# Designing an antibody Fv against FocB

The target is FocB, a helix-turn-helix protein.

Target sequence: MAPQARCKLPPELGGLMRRDMETVIYQSNLGREDAKIAQLYFVDKLPQVDVATELYLGRATVQRRLPDIMARMKETSSKLYS

Starting Fv sequence: VH: QVQLVQSGAEVKKPGSSVKVSCKASGGTSKKSRISWVRQAPGQGLEWMGWIFTSSGLTNYAQKFQGRVIITADESSNTAYMELNSLKSEDTAVYYCAKKEYPKSDDDDDSSLSRSIIWGQGTMVTVSS VL: DIVLTQTPLSLPVSLGDQASISCRSSQSVQNDDGETFFHWYLQKPGQSPKLLIYKVSNRASGVPDRFSGSGSGTDFTLKISRVEAEDLGVYFCSQRSRDGQQTFGAGTKLELK

Modelled complex:
């Protein structure tokens, strides 16, 4: 148990510099809308509710899509930087 | 307190370009959305586009697509709006507006974090 | 292109009056997820616009509760329960729909009789 390790991102993404994060997003081959979600969430660091508002999506849609986006980005980061 | 200070008034000839700056001051470099809105004399408001300053993600009004370029320099807390191929109809006051966001999902949802702060406006006059 | 039509364009009042401003959109401004990004702004003479109401009915920070917004579909209303001198100016409705395109109404000037 890691009771006080408060990483908001998985380890594969948590230490990336902005340019590396942007590279991971680009190399993940996300669809256009998912790429915008990723840019606002991982680079601009908006809360999910604000990502939804700014992209004219429902909050539930963003909540549903982020796990899949993150899973693809974790795979990409591992290939590029592990 | 965050303030937005815009560059000074400009007089331009038709066919030229203008680049208006919008600098945030007051000691915060929060991640933000910068929007540009113009107002012709005696007329209403017209949205031109926005930029998210860290990612560089932009969205432009369809009317201005191909003529407007919005950029941001995060290190100087300054956004820019460039309008090309100026016409007399482009005579207007140009405003920038900044929306800031909480730092994480765990932050309290504060109205100050989502408030919109406006610049003072920049008069651009396009005349022969 | 979503056109917002405000009525009236000029609204003369006495202080203390109730004021009502209407805005109609040429098509629904509700997105596919049921959210409605419809807003009201106030611009006082010589000033930048200021957000009053966001997402139909939510007051922005510092906006008094005498301001209320309502509506759905294509018909939206801003009400001021008791007009004060600081409320005078031009009110704009605004929307942002699919594709993120924002448009404004032509404005309603709230002015003394």

All structures and binding outcomes here are computed predictions, and none has been tested by experiment.

## Design 1

Each antibody chain, heavy (HC) and light (LC), is numbered sequentially, and residues without either label belong to the target. What does HC Leu57→Tyr, in CDR-H2, do to the starting design?

Result: Predicted binding is much weaker. The leucine rests against the target's helical Lys36 and Leu40. Tyrosine yields no reliable model of the complex, perhaps because its ring is too bulky here. Leucine stays.

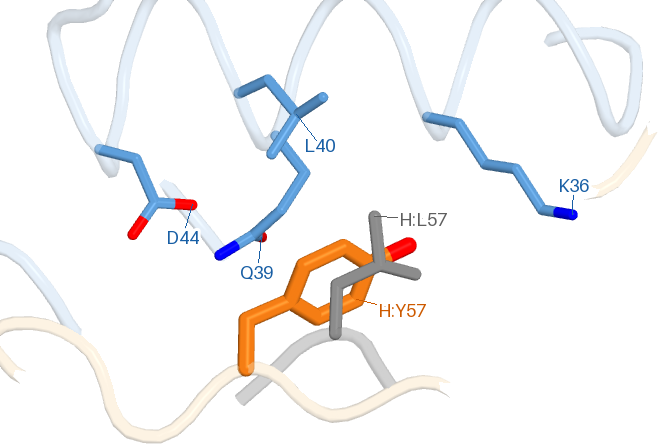
HC Leu57→Tyr beside target Lys36, Gln39, Leu40 and Asp44, with the old side chain gray, the new one orange and target residues blue. In every panel, a dashed line is a polar contact in that particular model; some don't hold up in repeat predictions, and the text doesn't count them.

## Design 2

How does HC Phe52→Leu, in the same loop, fare?

Result: This too gives much weaker predicted binding. The phenylalanine lies against the target's Leu40, Asp44, Leu46 and Glu54, while leucine produces no dependable pose. Hydrophobicity alone seems insufficient, so the ring is kept.

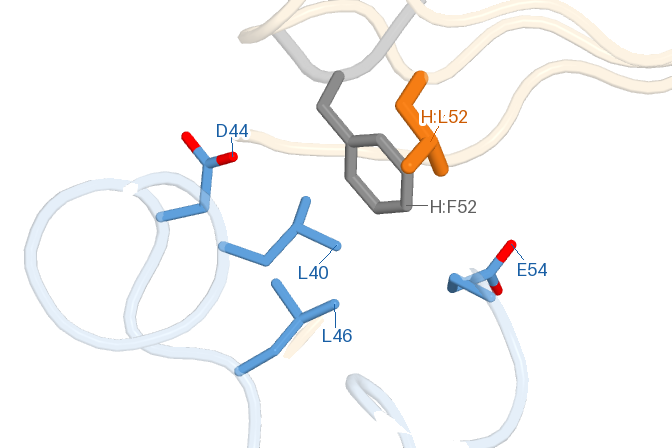
HC Phe52→Leu with target Leu40, Asp44, Leu46 and Glu54.

## Design 3

What follows from HC Tyr101→Phe, which removes a hydroxyl from CDR-H3?

Result: Predicted binding is about the same. Both rings touch the target's Leu46 and Asp50, and packing against Glu54 replaces a hydrogen bond to it. The hydroxyl appears dispensable, but the starting design remains the best so far.

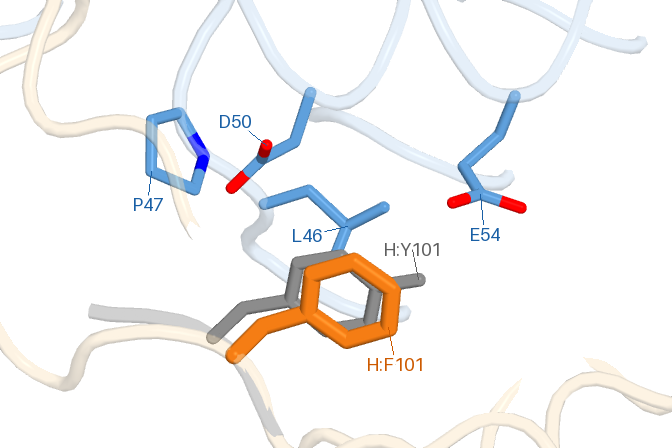
HC Tyr101→Phe with target Leu46, Pro47, Asp50 and Glu54.

## Design 4

What if HC Ser54→Arg in CDR-H2 is paired with LC Asp33→Glu in CDR-L1?

Result: Predicted binding is stronger, and both changes carry forward. The arginine gives up serine's hydrogen bonds to target Arg18 and forms backbone-mediated ones with Val43 and Asp44, though it sits near the like charges of Arg18 and Lys45. The longer glutamate trades a hydrogen bond to Gly58's backbone for bonds to the backbones of Ala60 and Thr61 and to Thr61's side chain. Neither change can take the credit yet.

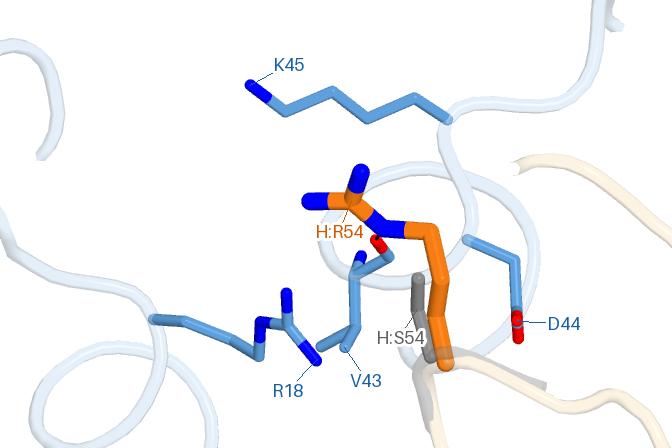
HC Ser54→Arg with target Arg18, Val43, Asp44 and Lys45.

## Design 5

How does the best design so far respond to HC Phe52→Val?

Result: Its predicted binding becomes much weaker, with no trustworthy pose. Valine, smaller still than leucine, probably cannot cover the target surface from Leu40 to Glu54 as the ring does. Phenylalanine stays.

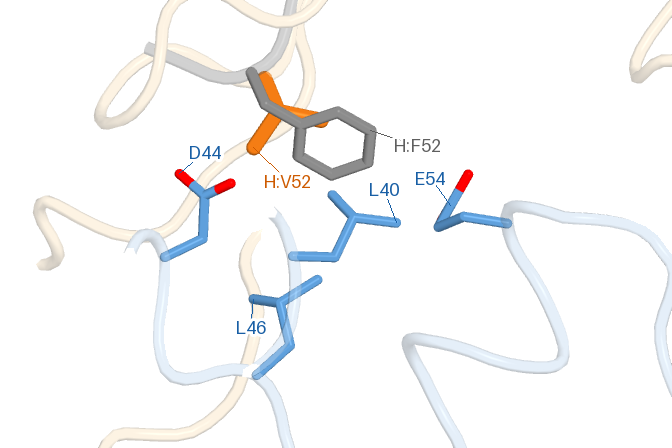
HC Phe52→Val with target Leu40, Asp44, Leu46 and Glu54.

## Design 6

And what about HC Tyr101→Leu?

Result: Weaker binding is predicted, so the change is dropped. Tyrosine covers the target's Leu46, Asp50 and Glu54 and hydrogen-bonds to Glu54, whereas leucine only grazes Leu46. HC Lys31 also loses its bond to the Lys45 backbone. The site seems to need a broad, flat side chain.

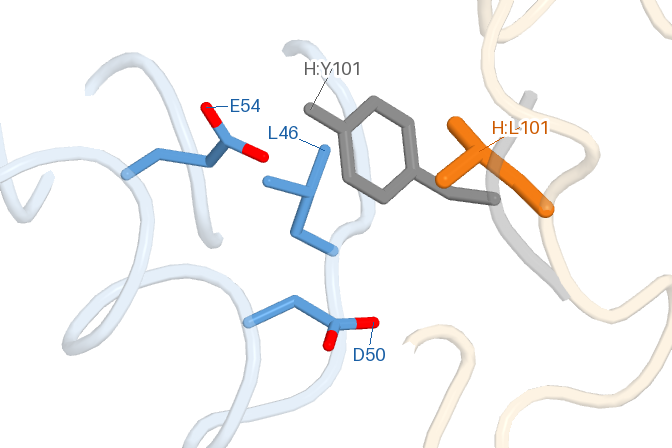
HC Tyr101→Leu with target Leu46, Asp50 and Glu54.

## Design 7

What does HC Tyr101→Phe do now that the changes of design 4 are present?

Result: This time predicted binding is stronger, and phenylalanine is adopted. The ring keeps its packing on target Leu46, Asp50 and Glu54 without the hydrogen bond. Elsewhere, LC Asp32 gains hydrogen bonds to Thr61 and the Gly58 backbone. The local contacts do not explain the difference from design 3, so the background may matter.

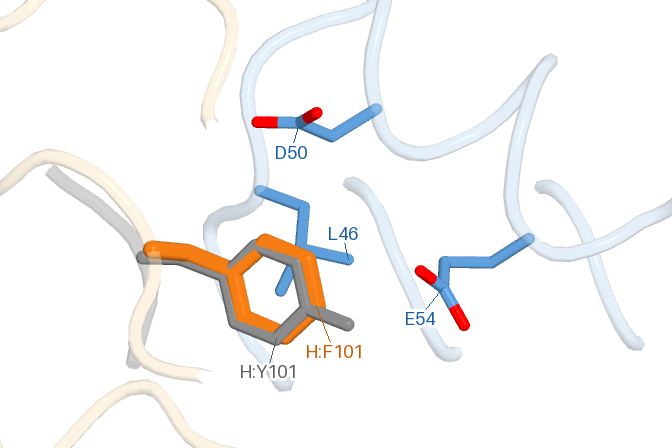
HC Tyr101→Phe with target Leu46, Asp50 and Glu54.

## Design 8

What happens when LC Arg96→Leu removes a charge from CDR-L3?

Result: The change brings stronger predicted binding and is kept. In the preceding best design, arginine forms a salt bridge with target Glu54 and a hydrogen bond to the Thr53 backbone. Leucine instead lies against Tyr56 and bonds to it through its own backbone. LC Val29 also meets Tyr56, although HC Asp105 and HC Asp107 lose backbone bonds to the target. Since HC Arg33 and HC Lys99 already pair with Glu54, nonpolar contact may be worth more than another charge.

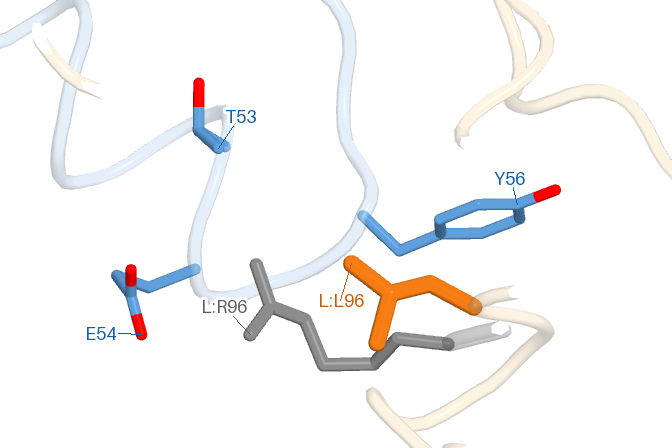
LC Arg96→Leu with target Thr53, Glu54 and Tyr56.

## Design 9

How do HC Asp105→Glu in CDR-H3 and LC Asp32→Val in CDR-L1 fare together?

Result: The pair has weaker predicted binding and is discarded. HC Glu105 swaps packing on target Arg6 for a backbone hydrogen bond. LC Val32 makes no lasting contact, where aspartate touched target Leu57 and bonded to Gly58 and Thr61. Neighboring LC contacts with Tyr56 also fade. Those losses may outweigh new bonds from HC Asp107, but neither change is tested alone.

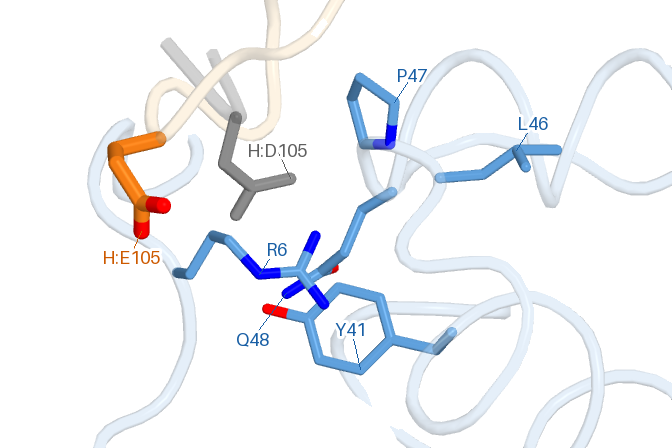
HC Asp105→Glu with target Arg6, Tyr41, Leu46, Pro47 and Gln48.

## Design 10

What comes of adding a side chain to CDR-L3 with LC Gly100→Leu?

Result: Predicted binding grows stronger, making this the best design so far. Glycine has no consistent contact, while leucine reaches the target's Leu55, plausibly burying nonpolar surface. LC Asn31, LC Glu33 and LC Lys55 gain hydrogen bonds to Tyr56, Thr61 and Thr53 respectively, though LC Val29 and LC Asp32 lose contacts.

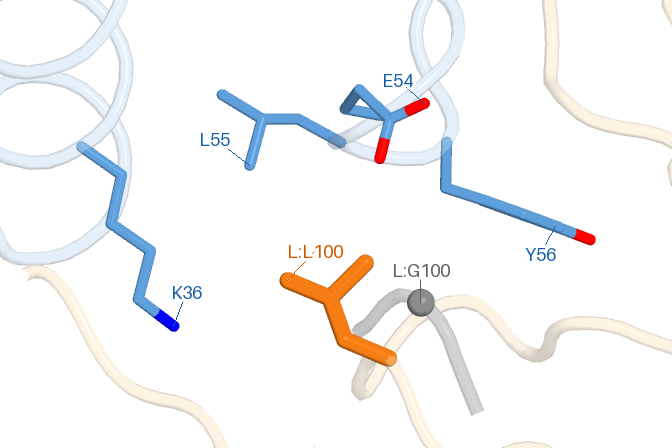
LC Gly100→Leu with target Lys36, Glu54, Leu55 and Tyr56.

## Design 11

Back in CDR-H2, what is the effect of HC Ser55→Tyr?

Result: Predicted binding is much weaker, so serine stays. Serine touches target Val43 and bonds to Asp44 through both side chain and backbone. Tyrosine reaches Glu22 and Gln39, hydrogen-bonding to the latter, but loses the side-chain bond to Asp44. HC Phe52 also loses contact with Asp44, suggesting that the extra bulk unsettles the loop.

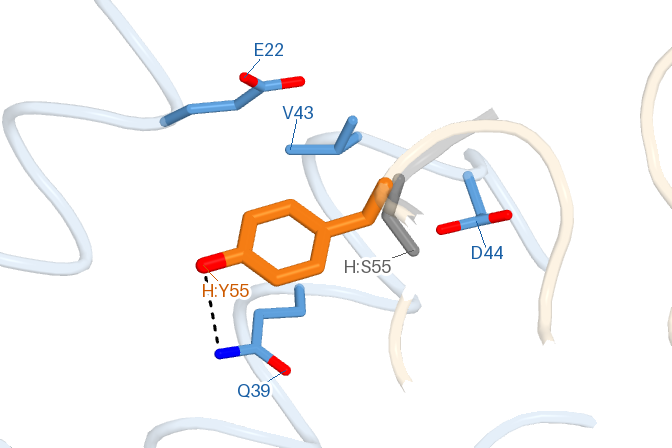
HC Ser55→Tyr with target Glu22, Gln39, Val43 and Asp44.

## Design 12

What if HC Arg54→Ser restores the original residue?

Result: Predicted binding hardly moves, and arginine is retained. Serine loses the bond to target Val43, but avoids the like charges, still touches Asp44, and bonds to Arg18 and Asp44 through its backbone. This hints that LC Glu33 supplied the gain in design 4, although the background has since changed.

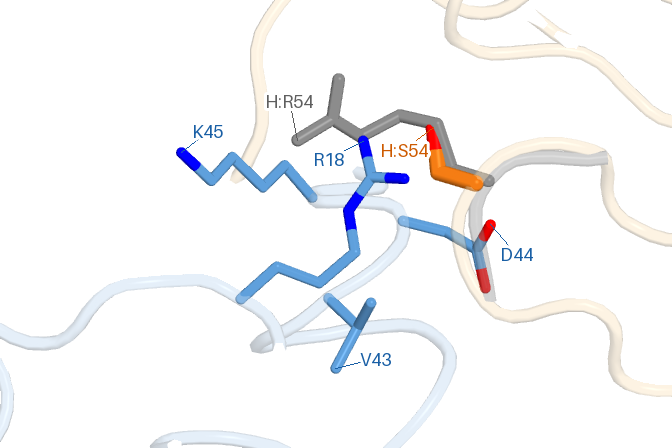
HC Arg54→Ser with target Arg18, Val43, Asp44 and Lys45.

## Design 13

In CDR-L2, how does LC Lys55→Gln compare?

Result: There is little difference in predicted binding. Lysine touches and hydrogen-bonds to the target's Thr53, which glutamine merely brushes. That contact seems to contribute little, and the best design so far stands.

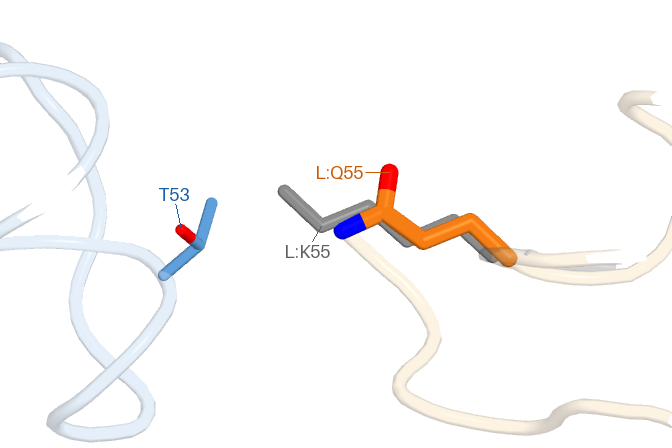
LC Lys55→Gln with target Thr53.

## Design 14

What do HC Phe52→His and LC Leu100→Trp do in combination?

Result: Together they give much weaker predicted binding, and neither is kept. Histidine gains a hydrogen bond to target Glu54 but loses Leu46. Tryptophan stays on Leu55, bonds to its backbone and spreads onto the target's Arg32, Glu33 and Lys36. Designs 2 and 5 make the loss of phenylalanine the likelier cause, but tryptophan may contribute.

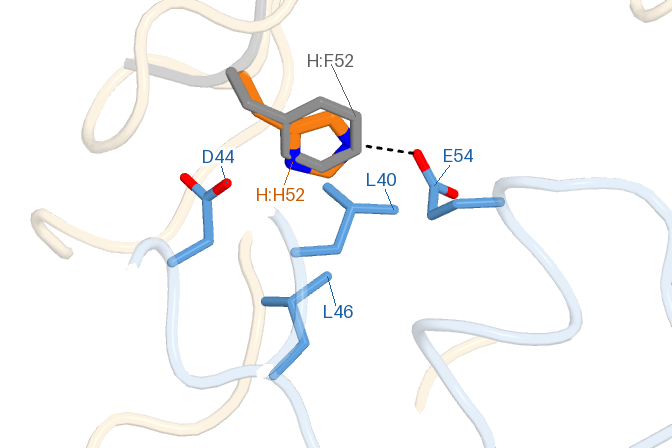
HC Phe52→His with target Leu40, Asp44, Leu46 and Glu54.

## Design 15

How about HC Arg54→Leu with LC Leu100→Glu?

Result: Predicted binding is weaker, and the pair is set aside. HC Leu54 keeps contact with target Arg18 and Asp44 but loses the Val43 bond. LC Glu100 forms a salt bridge with Lys36 while still touching Leu55. Because serine is tolerated at HC position 54, placing a charge against nonpolar Leu55 is a plausible, unproven cause.

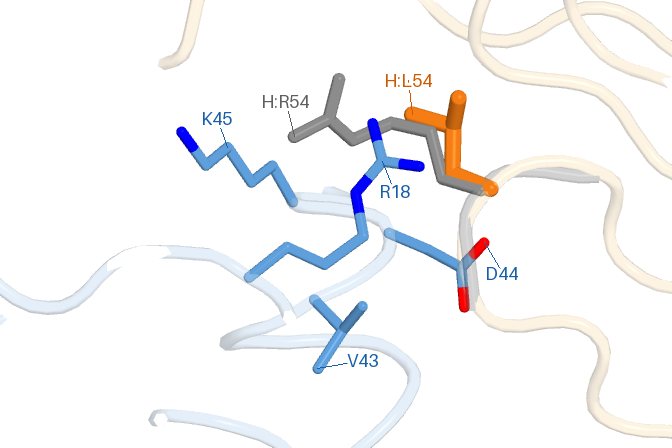
HC Arg54→Leu with target Arg18, Val43, Asp44 and Lys45.

## Design 16

What is the outcome of HC Arg54→Lys with LC Leu96→Tyr?

Result: Binding is predicted to be weaker, so both are dropped. Lysine keeps most of arginine's contacts, apart from the bond to target Val43. Tyrosine leaves Tyr56 for Glu54, touching it and bonding to its backbone. Losing the Tyr56 packing may be the cost, consistent with design 8, though the two changes cannot be separated.

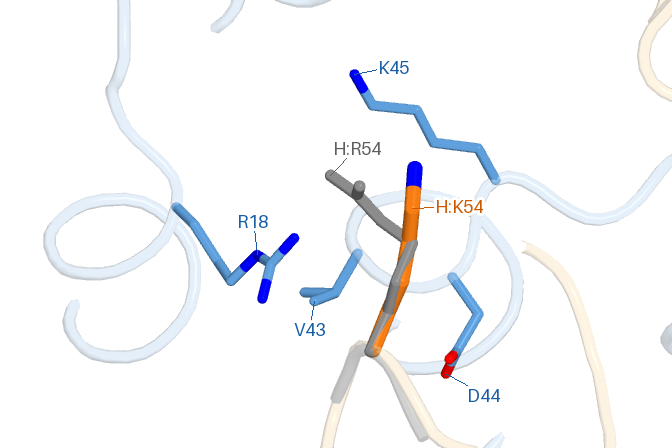
HC Arg54→Lys with target Arg18, Val43, Asp44 and Lys45.

## Design 17

What does HC Arg54→Ile do by itself?

Result: Predicted binding is essentially unchanged, and arginine stays. Isoleucine trades the hydrogen bond to target Val43 for packing, still touches Arg18 and Asp44, and keeps the backbone bond to Asp44. Any residue can offer that backbone bond, which may explain the tolerance here.

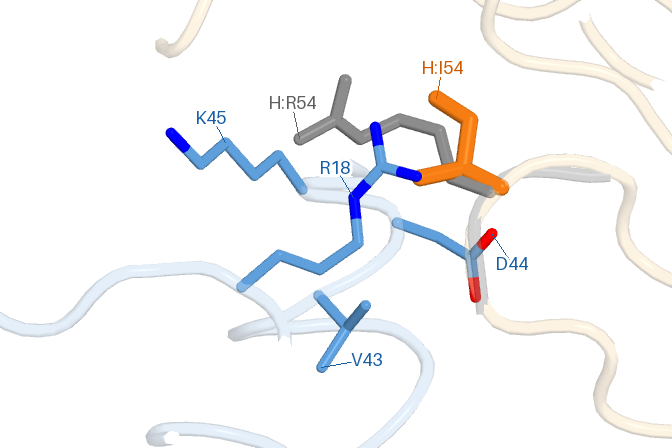
HC Arg54→Ile with target Arg18, Val43, Asp44 and Lys45.

## What the predictions favor

Design 10 is the best overall, with much stronger predicted binding than the start. It carries HC Ser54→Arg, HC Tyr101→Phe, LC Asp33→Glu, LC Arg96→Leu and LC Gly100→Leu.

Final Fv sequence: VH: QVQLVQSGAEVKKPGSSVKVSCKASGGTSKKSRISWVRQAPGQGLEWMGWIFTRSGLTNYAQKFQGRVIITADESSNTAYMELNSLKSEDTAVYYCAKKEFPKSDDDDDSSLSRSIIWGQGTMVTVSS VL: DIVLTQTPLSLPVSLGDQASISCRSSQSVQNDEGETFFHWYLQKPGQSPKLLIYKVSNRASGVPDRFSGSGSGTDFTLKISRVEAEDLGVYFCSQLSRDLQQTFGAGTKLELK

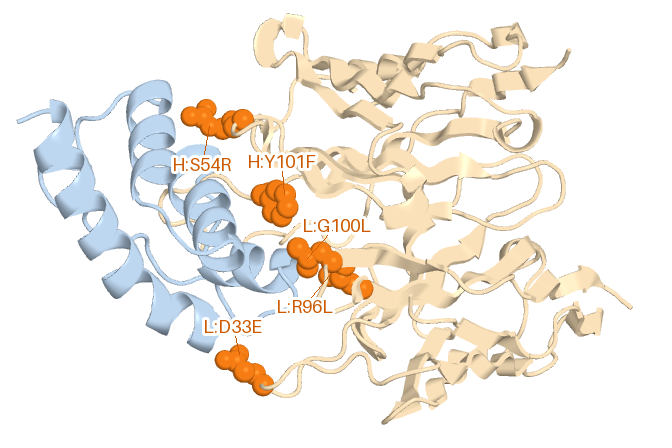
The whole final complex, with the target pale blue, the binder pale orange and side chains that differ from the start as orange spheres.

On the heavy chain, the predictions favor phenylalanines at HC 52 and HC 101 over the target surface around Leu46 and Glu54, leucine at HC 57 against Leu40, and a small serine at HC 55 bonding to Asp44. HC Arg33 and HC Lys99 provide salt bridges to Glu54, though neither is varied. HC 54 accepts arginine, serine or isoleucine.

On the light chain, they favor leucines at LC 96 and LC 100 against target Tyr56 and Leu55, and probably glutamate at LC 33 reaching Thr61. LC 55 accepts lysine or glutamine.

The predictions argue against replacing either heavy-chain ring with an aliphatic side chain, and against tyrosine at HC 55 or HC 57. Less certainly, they discourage trading the light-chain leucines for charged or larger residues, even when these add contacts.